A nanobody against a Criibacterium bergeronii repressor

The target was a transcriptional repressor from Criibacterium bergeronii, or possibly one domain of it. The site spanned helices and adjoining loops, where hydrophobic side chains lay among charged ones. None of these binders was made or assayed, so every structure and outcome is a prediction.

Target sequence: MDKSEVIGLIKKDKKRLTKAKLLIIDYFEDNTDFVDVNTVCEFIGSFADVTTIYRNLEYLEQIGYLELYMRDDKRWYRKKEDYEAHEHYITCKICGKKELLHFCPFTNLENKDIKDFDVKEHIFELIGICNSCRNNKNEK

Starting nanobody: EVQLVESGGGQVETGGSLRLSCQASGSTSSIEDMAWFRQRPGKEREFVATINWGGGSATYGSSVKGRFTISRDNAKSTVYLQMNSLKPEDTAVYYCYAFWNGENSWGQGTQVTVSS

The predicted pose of the binder on its target:
């Protein structure tokens, strides 16, 4: 979903295009990696309080512009990828190193057990420990 | 549509001062707020200061409060950032921002470099 599409959805929902919403959208148009809410707060500054930022991030995730990932008791957001490439990653939970997975588990899924739904999207990520961090852990 | 052009960036020694300007053009009567953001080397873009266009009230990021002053000249459709007591950590690209009629506009950025 691009910027003009998300703005169109906000208007169709009869929501105001507030400074906070537009700034969050501009942030994620320029940054495609996962960021925590504190990073968004530092960008927004005094244009909105923390409660407003949380609500806007949640709204933008609900309408399909952002995707949410829960890690280390934190909310992490990124722009939902709008391509059909279905790129999936393994991430090191210690250093954050990412590697591309060359498969998508959804392409092998039989949908016989999914009733009453038209599946539009899926979320898949692996979390592990890279070899460098694994070796450092053994040095404790 | 609102277009923004920054000027006034440059190199200055620690403790020095610079004044940035940002001139708005286009639909300037619709401007509600103007602001400055900055992006320090290796960091994300961050809020610096904002001024309400109608009332002139200003707010600042904690790292610049007391040292930086945002002001406006409505007749020239221009916002200024007076930067005093500059520190090396103020080295960044400074971006002008405007909120107008439900839209955002960003300037191209101007480099500020504070040498030790």
């Amino acid at each position: 979903m691009d910027k003009s599409e998300v703005i169109g959805l906000i208007k169709k929902d009869k929501k105001r295009l507030t400074k906070a919403k537009l700034l969050i959208i501009d942030y994620f148009e320029d940054n495609t990696d996962f960021v925590d809410v504190n990073t968004v707060c530092e960008f927004i500054g005094s244009f909105a309080d923390v409660t407003t930022i949380y609500r806007n991030l949640e709204y933008l995730e609900q309408i399909g512009y952002l995707e949410l990932y829960m890690r280390d008791d934190k909310r992490w957001y990124r722009k939902k990828e709008d391509y059909e490439a279905h790129e999936h990653y393994i991430t090191c939970k210690i250093c954050g190193k990412k590697e591309l997975l060359h498969f998508c588990p959804f392409t092998n899924l039989e949908n016989k057990d999914i009733k009453d739904f038209d599946v539009k999207e899926h979320i898949f990520e692996l979390i592990g420990i890279c070899n460098s961090c694994r070796n450092n852990k053994n040095e404790k | 549509e609102v277009q923004l052009v920054e000027s006034g960036g440059g190199q200055v020694e620690t403790g020095g001062s610079l004044r940035l300007s940002c001139q708005a053009s286009g639909s300037t009567s619709s401007i509600e707020d103007m602001a400055w953001f900055r992006q320090r080397p290796g960091k994300e873009r961050e809020f610096v200061a904002t001024i309400n266009w109608g009332g002139g009230s200003a707010t600042y990021g904690s790292s610049v409060k007391g040292r930086f002053t945002i002001s406006r000249d409505n007749a020239k459709s221009t916002v200024y950032l007076q930067m005093n007591s500059l520190k090396p950590e103020d080295t960044a690209v400074y971006y002008c921002y405007a909120f107008w009629n439900g839209e955002n506009s960003w300037g191209q950025g101007t480099q500020v470099t504070v040498s030790s």

Numbering runs sequentially along each chain and follows no antibody scheme. Edits always refer to the binder, and each candidate was compared with the parent, the best design up to that point.

At the start, the binder's framework residues Phe37 and Trp106, with Tyr97 of CDR3, covered a greasy patch formed by target Leu23, Phe43 and Phe47. Around it, binder Asp33 paired with target Lys19, while binder Asn104 and Trp106 hydrogen-bonded to target Asp26.

The first candidate, p.Asp33Glu/p.Thr50Val/p.Tyr97Arg, was far inferior by the score. It had no reliable pose. Replacing an aromatic ring with a charge against target Leu23 and Phe47 was plausibly costly, but the edits at 33 in CDR1 and 50 in CDR2 could have contributed.

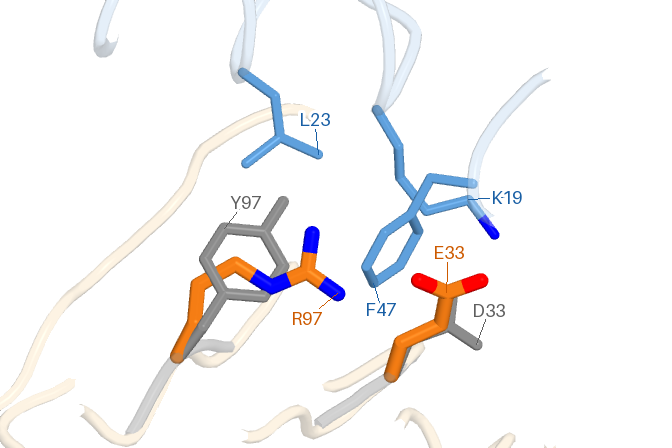
The p.Tyr97Arg and p.Asp33Glu edits overlaid on the parent's pose near target Lys19, Leu23 and Phe47, with old side chains gray, new ones orange and target residues blue. These views use one predicted model apiece and draw its polar contacts as dashes; the description keeps to bonds found in a majority of the models.

On its own, p.Asp33Ser was inferior. Serine hydrogen-bonded to target Lys19, but the salt bridge and packing were gone. A neutral hydroxyl appeared to be an incomplete substitute for a negative charge.

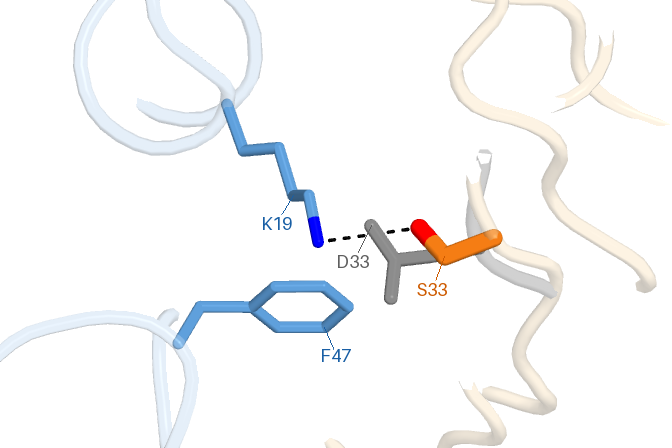
The p.Asp33Ser edit beside target Lys19 and Phe47.

The score put p.Asp33Leu/p.Phe99Leu/p.Asn104Lys far below the parent. No dependable pose emerged. The edits removed the acid facing target Lys19, the CDR3 ring lying against target Thr18, Lys19 and Leu22, and the amide bonded to target Asp26. Their effects could not be separated.

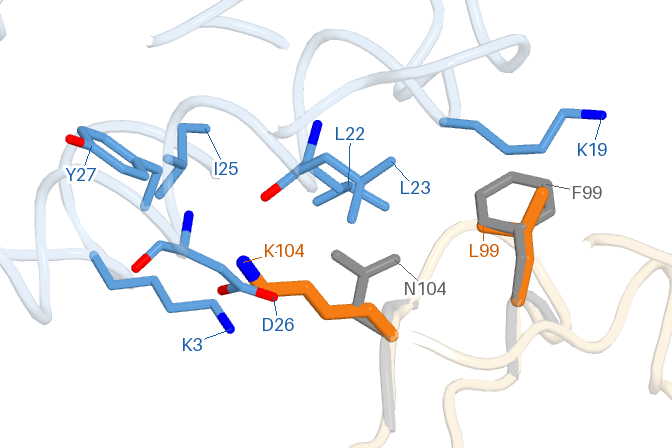
The p.Asn104Lys and p.Phe99Leu edits on the parent's pose, near target Lys19, Leu22 and Asp26.

Next came p.Ala35Arg/p.Phe99Gln/p.Asn104Tyr, which was far inferior. Its placement was uncertain. In CDR1, Ala35 had rested against target Phe47, where a long, charged arginine may have been hard to accommodate, though the CDR3 edits were suspects too.

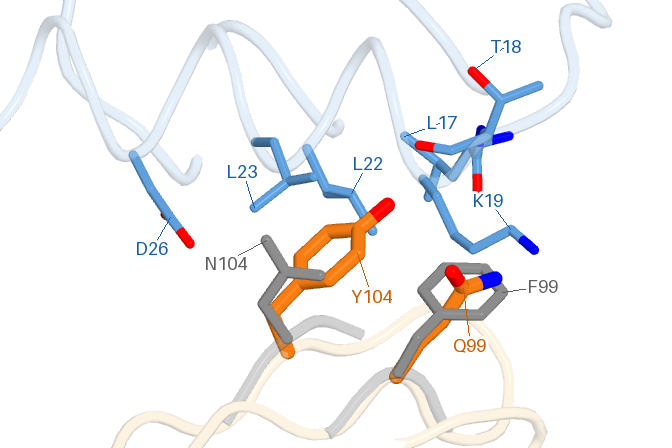
The p.Asn104Tyr and p.Phe99Gln edits on the parent's pose, near target Lys19, Leu22 and Asp26.

With p.Thr50Tyr/p.Thr59Arg/p.Tyr97Lys, the result was far inferior by the score. The binder found no settled position. In CDR2, Thr50 had touched target Phe47 and Thr59 had hydrogen-bonded to target Ser46. Both grew much larger, while position 97 again brought a charge to the greasy patch.

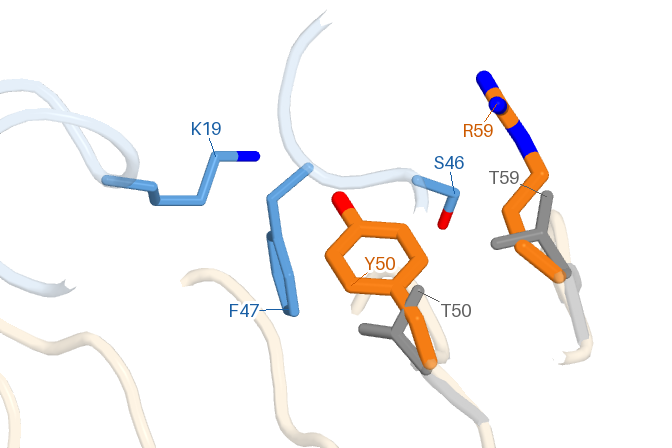
The p.Thr59Arg and p.Thr50Tyr edits on the parent's pose, near target Ser46 and Phe47.

The single edit p.Asn104Phe proved far inferior. Asparagine had packed against target Leu22 and hydrogen-bonded to both its backbone and Asp26. Phenylalanine is bulkier and can form neither bond, which may explain why this edit alone left the pose unreliable.

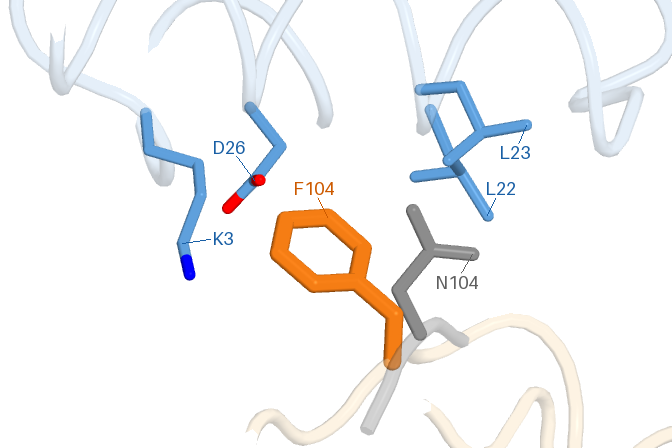
The p.Asn104Phe edit among target Lys3, Leu22, Leu23 and Asp26.

The candidate p.Gly102Glu was superior by the score and became the parent. Glycine in CDR3 had only grazed target Leu17 and Leu22. Glutamate lay against target Arg16 and Leu17 and hydrogen-bonded to the Leu17 backbone. Its reach and charge seemed well suited to this basic loop.

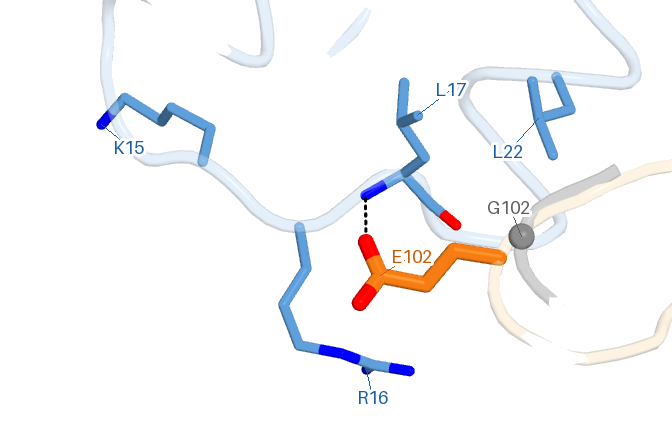
The p.Gly102Glu edit beside target Lys15, Arg16, Leu17 and Leu22.

Against this parent, p.Ala35Phe/p.Phe99Ala/p.Glu102Val was far inferior. No trustworthy pose remained. It added bulk beside target Phe47, removed the ring beside target Leu22 and gave up the new hydrogen bond, any of which might have mattered.

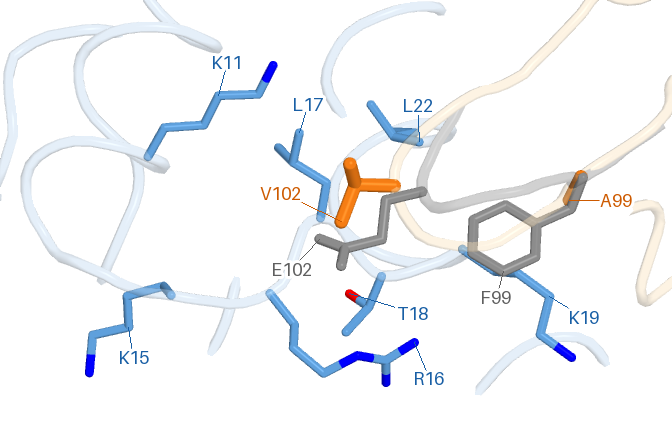
The p.Glu102Val and p.Phe99Ala edits on the parent's pose, near target Arg16, Leu17, Lys19 and Leu22.

The combination p.Gly55Ser/p.Phe99Tyr/p.Glu103Ala scored as superior, and all three edits were carried forward. Tyrosine kept the packing against target Thr18, Lys19 and Leu22 and added a hydrogen bond to the Leu17 backbone. Binder Glu102 now also formed a salt bridge with target Arg16. Position 55 in CDR2 made no lasting contact, and 103 in CDR3 only brushed target Leu22, before and after. The tyrosine hydroxyl was an appealing explanation, but it was never tested alone.

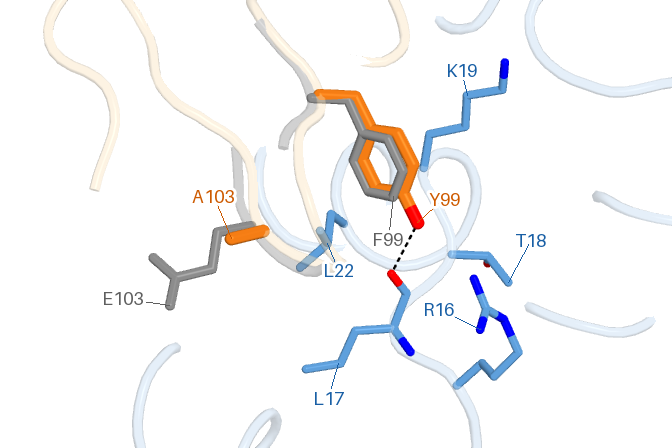
The p.Phe99Tyr and p.Glu103Ala edits near target Leu17, Thr18, Lys19 and Leu22.

By the score, p.Tyr99Phe/p.Glu102Gly/p.Asn104Thr was far inferior. The two reversions erased both hydrogen bonds to the target's Leu17 backbone, along with the Arg16 salt bridge. Threonine at 104 kept the contacts with target Leu22 and Asp26 and added a hydrogen bond to Lys3, so losing hold of the loop seemed the likelier cause.

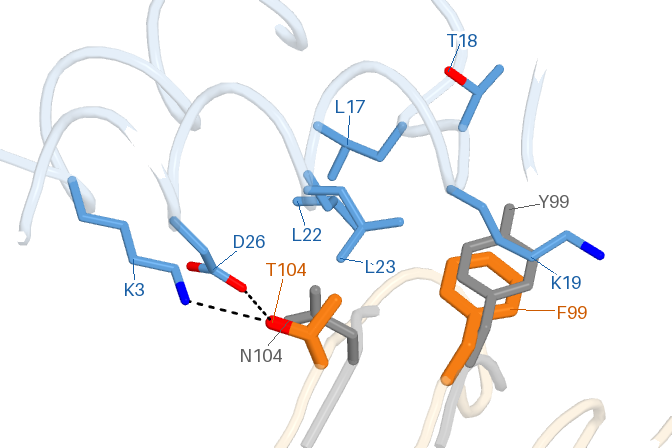
The p.Tyr99Phe and p.Asn104Thr edits near target Lys3, Leu17, Leu22 and Asp26.

The candidate p.Asp33Asn/p.Gly54Asn/p.Glu102Asp came out inferior. Neutral Asn33 lost the salt bridge and scarcely reached target Lys19, while position 54 in CDR2 stayed out of steady contact. Asp102 still paired with target Arg16 but lost the packing and the bond to the Leu17 backbone, probably because it is one carbon shorter than glutamate.

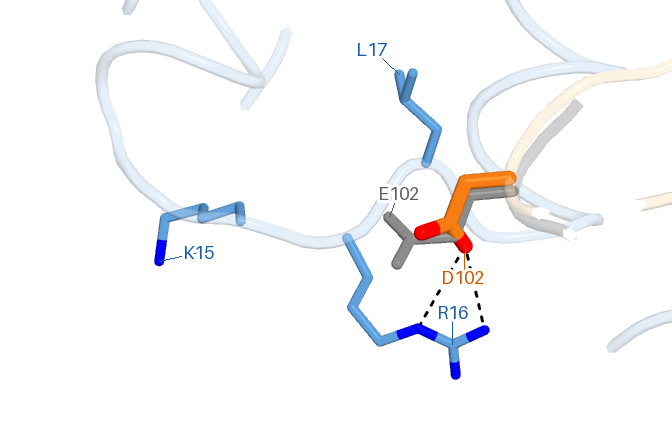
The p.Glu102Asp edit beside target Lys15, Arg16 and Leu17.

Tried on the current parent, p.Asp33Ser was inferior. This time serine only skimmed target Lys19 and Phe47, without a hydrogen bond. The same result in two backgrounds strengthened the case for the salt bridge.

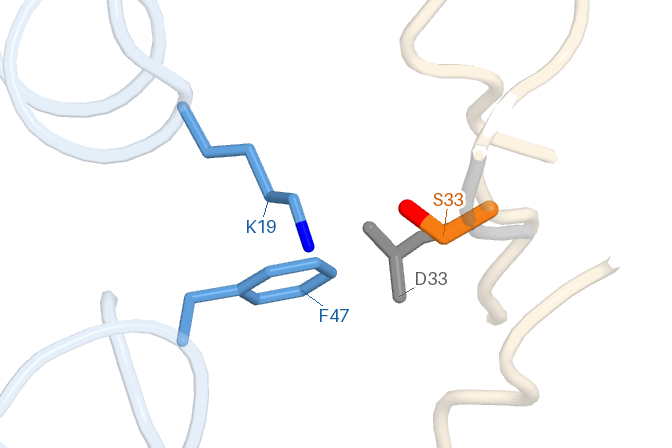
The p.Asp33Ser edit with target Lys19 and Phe47.

For p.Thr59Tyr, the score was far inferior to the parent's. The hydrogen bond to target Ser46 vanished, and tyrosine found no stable partner. Binder Asp33 also stopped packing against target Lys19, suggesting that the larger residue disturbed how the whole binder sat.

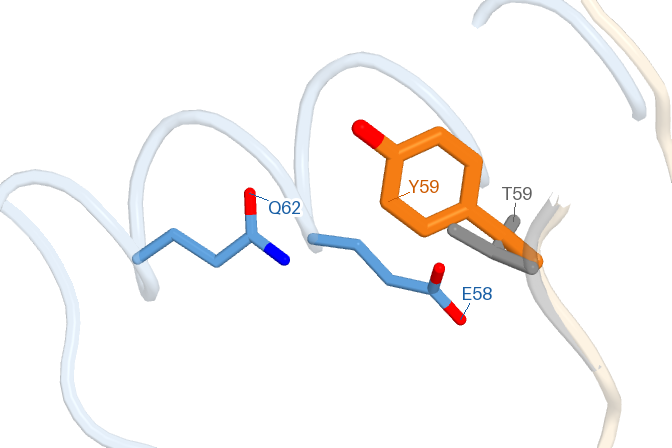
The p.Thr59Tyr edit near target Glu58 and Gln62, with the parent overlaid on the new pose.

The edits p.Thr50Lys/p.Tyr99Gln/p.Glu102Gly gave a far inferior candidate. Lys50 still touched target Phe47. Gln99 hydrogen-bonded to the target's Lys19 backbone but let go of Leu17 and Thr18, and Gly102 surrendered the bonds to target Arg16 and Leu17. Binder Asp33 lost its packing as well. Release of the loop was again a plausible cause, though not an isolated one.

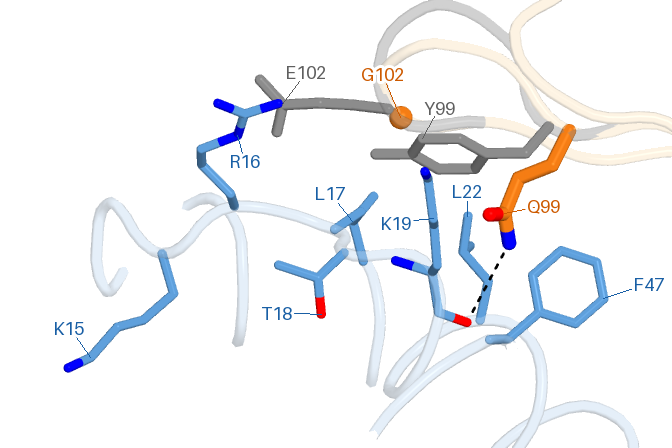
The p.Tyr99Gln and p.Glu102Gly edits beside target Arg16, Leu17, Thr18, Lys19 and Leu22.

The score rated p.Ala35Val/p.Ala103Ile/p.Asn104Met far inferior. The pose could not be assigned with confidence. All three side chains grew, and methionine lacked the amide that had bonded to target Asp26. That echoed the phenylalanine result at 104, without clearing the other edits.

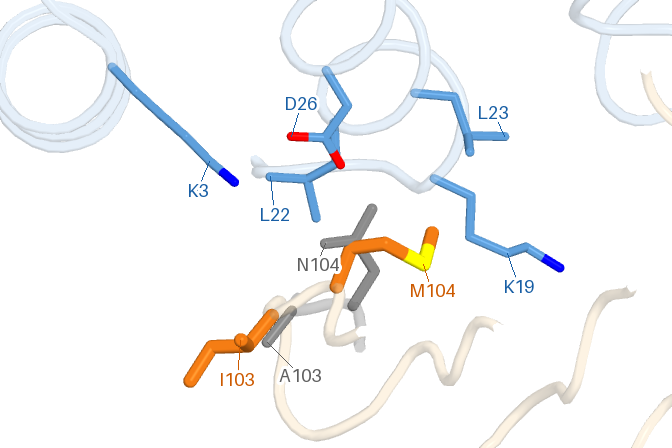
The p.Asn104Met and p.Ala103Ile edits on the parent's pose, near target Lys3, Leu22 and Asp26.

Alone, p.Ala35Phe was inferior by the score. The ring reached target Lys19 as well as Phe47, and the interface rearranged. The binder's own Phe47 gained contacts with target Phe43 and Ile44, and binder Asn104 bonded to target Lys3. However, binder Phe37 and Thr50 lost target Phe47, and binder Thr59 lost target Ser46. The extra bulk apparently displaced more useful contacts than it created.

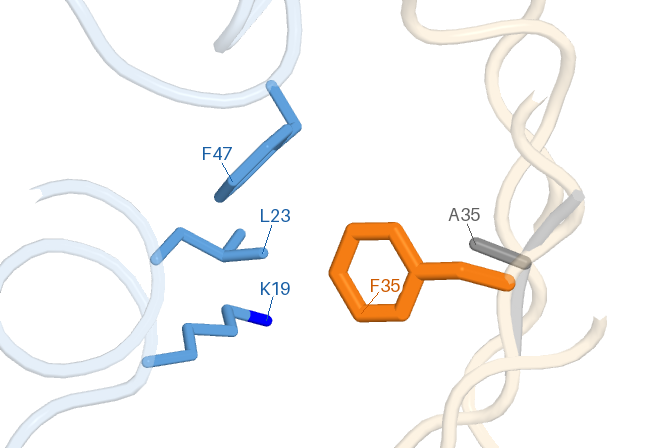
The p.Ala35Phe edit among target Lys19, Leu23 and Phe47.

The best design overall carried p.Gly55Ser/p.Phe99Tyr/p.Gly102Glu/p.Glu103Ala. It was far superior to the start by the score, and its predicted interface was confident.

Final nanobody: EVQLVESGGGQVETGGSLRLSCQASGSTSSIEDMAWFRQRPGKEREFVATINWGSGSATYGSSVKGRFTISRDNAKSTVYLQMNSLKPEDTAVYYCYAYWNEANSWGQGTQVTVSS

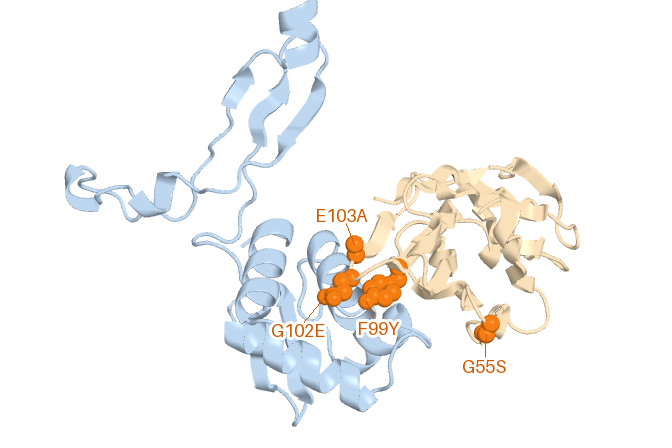
The final complex, with the target pale blue, the binder pale orange and side chains that differ from the start as orange spheres.

For this target, the predictions favor an aromatic core ringed by well-fitted polar contacts. Binder Phe37, Tyr97 and Trp106 covered the patch of target Leu23, Phe43 and Phe47, with small Ala35 and Thr50 alongside. At the rim, the models preferred aspartate at 33 for target Lys19, threonine at 59 for target Ser46, and a compact hydrogen-bonding residue such as asparagine at 104 for target Asp26. The target's Arg16 and Leu17 were best served by glutamate at 102, probably helped by tyrosine at 99.

The predictions argue against removing the charge at 33 or placing bulky rings at 35, 59 or 104. Shortening 102, dropping the ring at 99 and putting a positive charge at 97 also looked unfavorable, although those changes were only tried alongside other edits.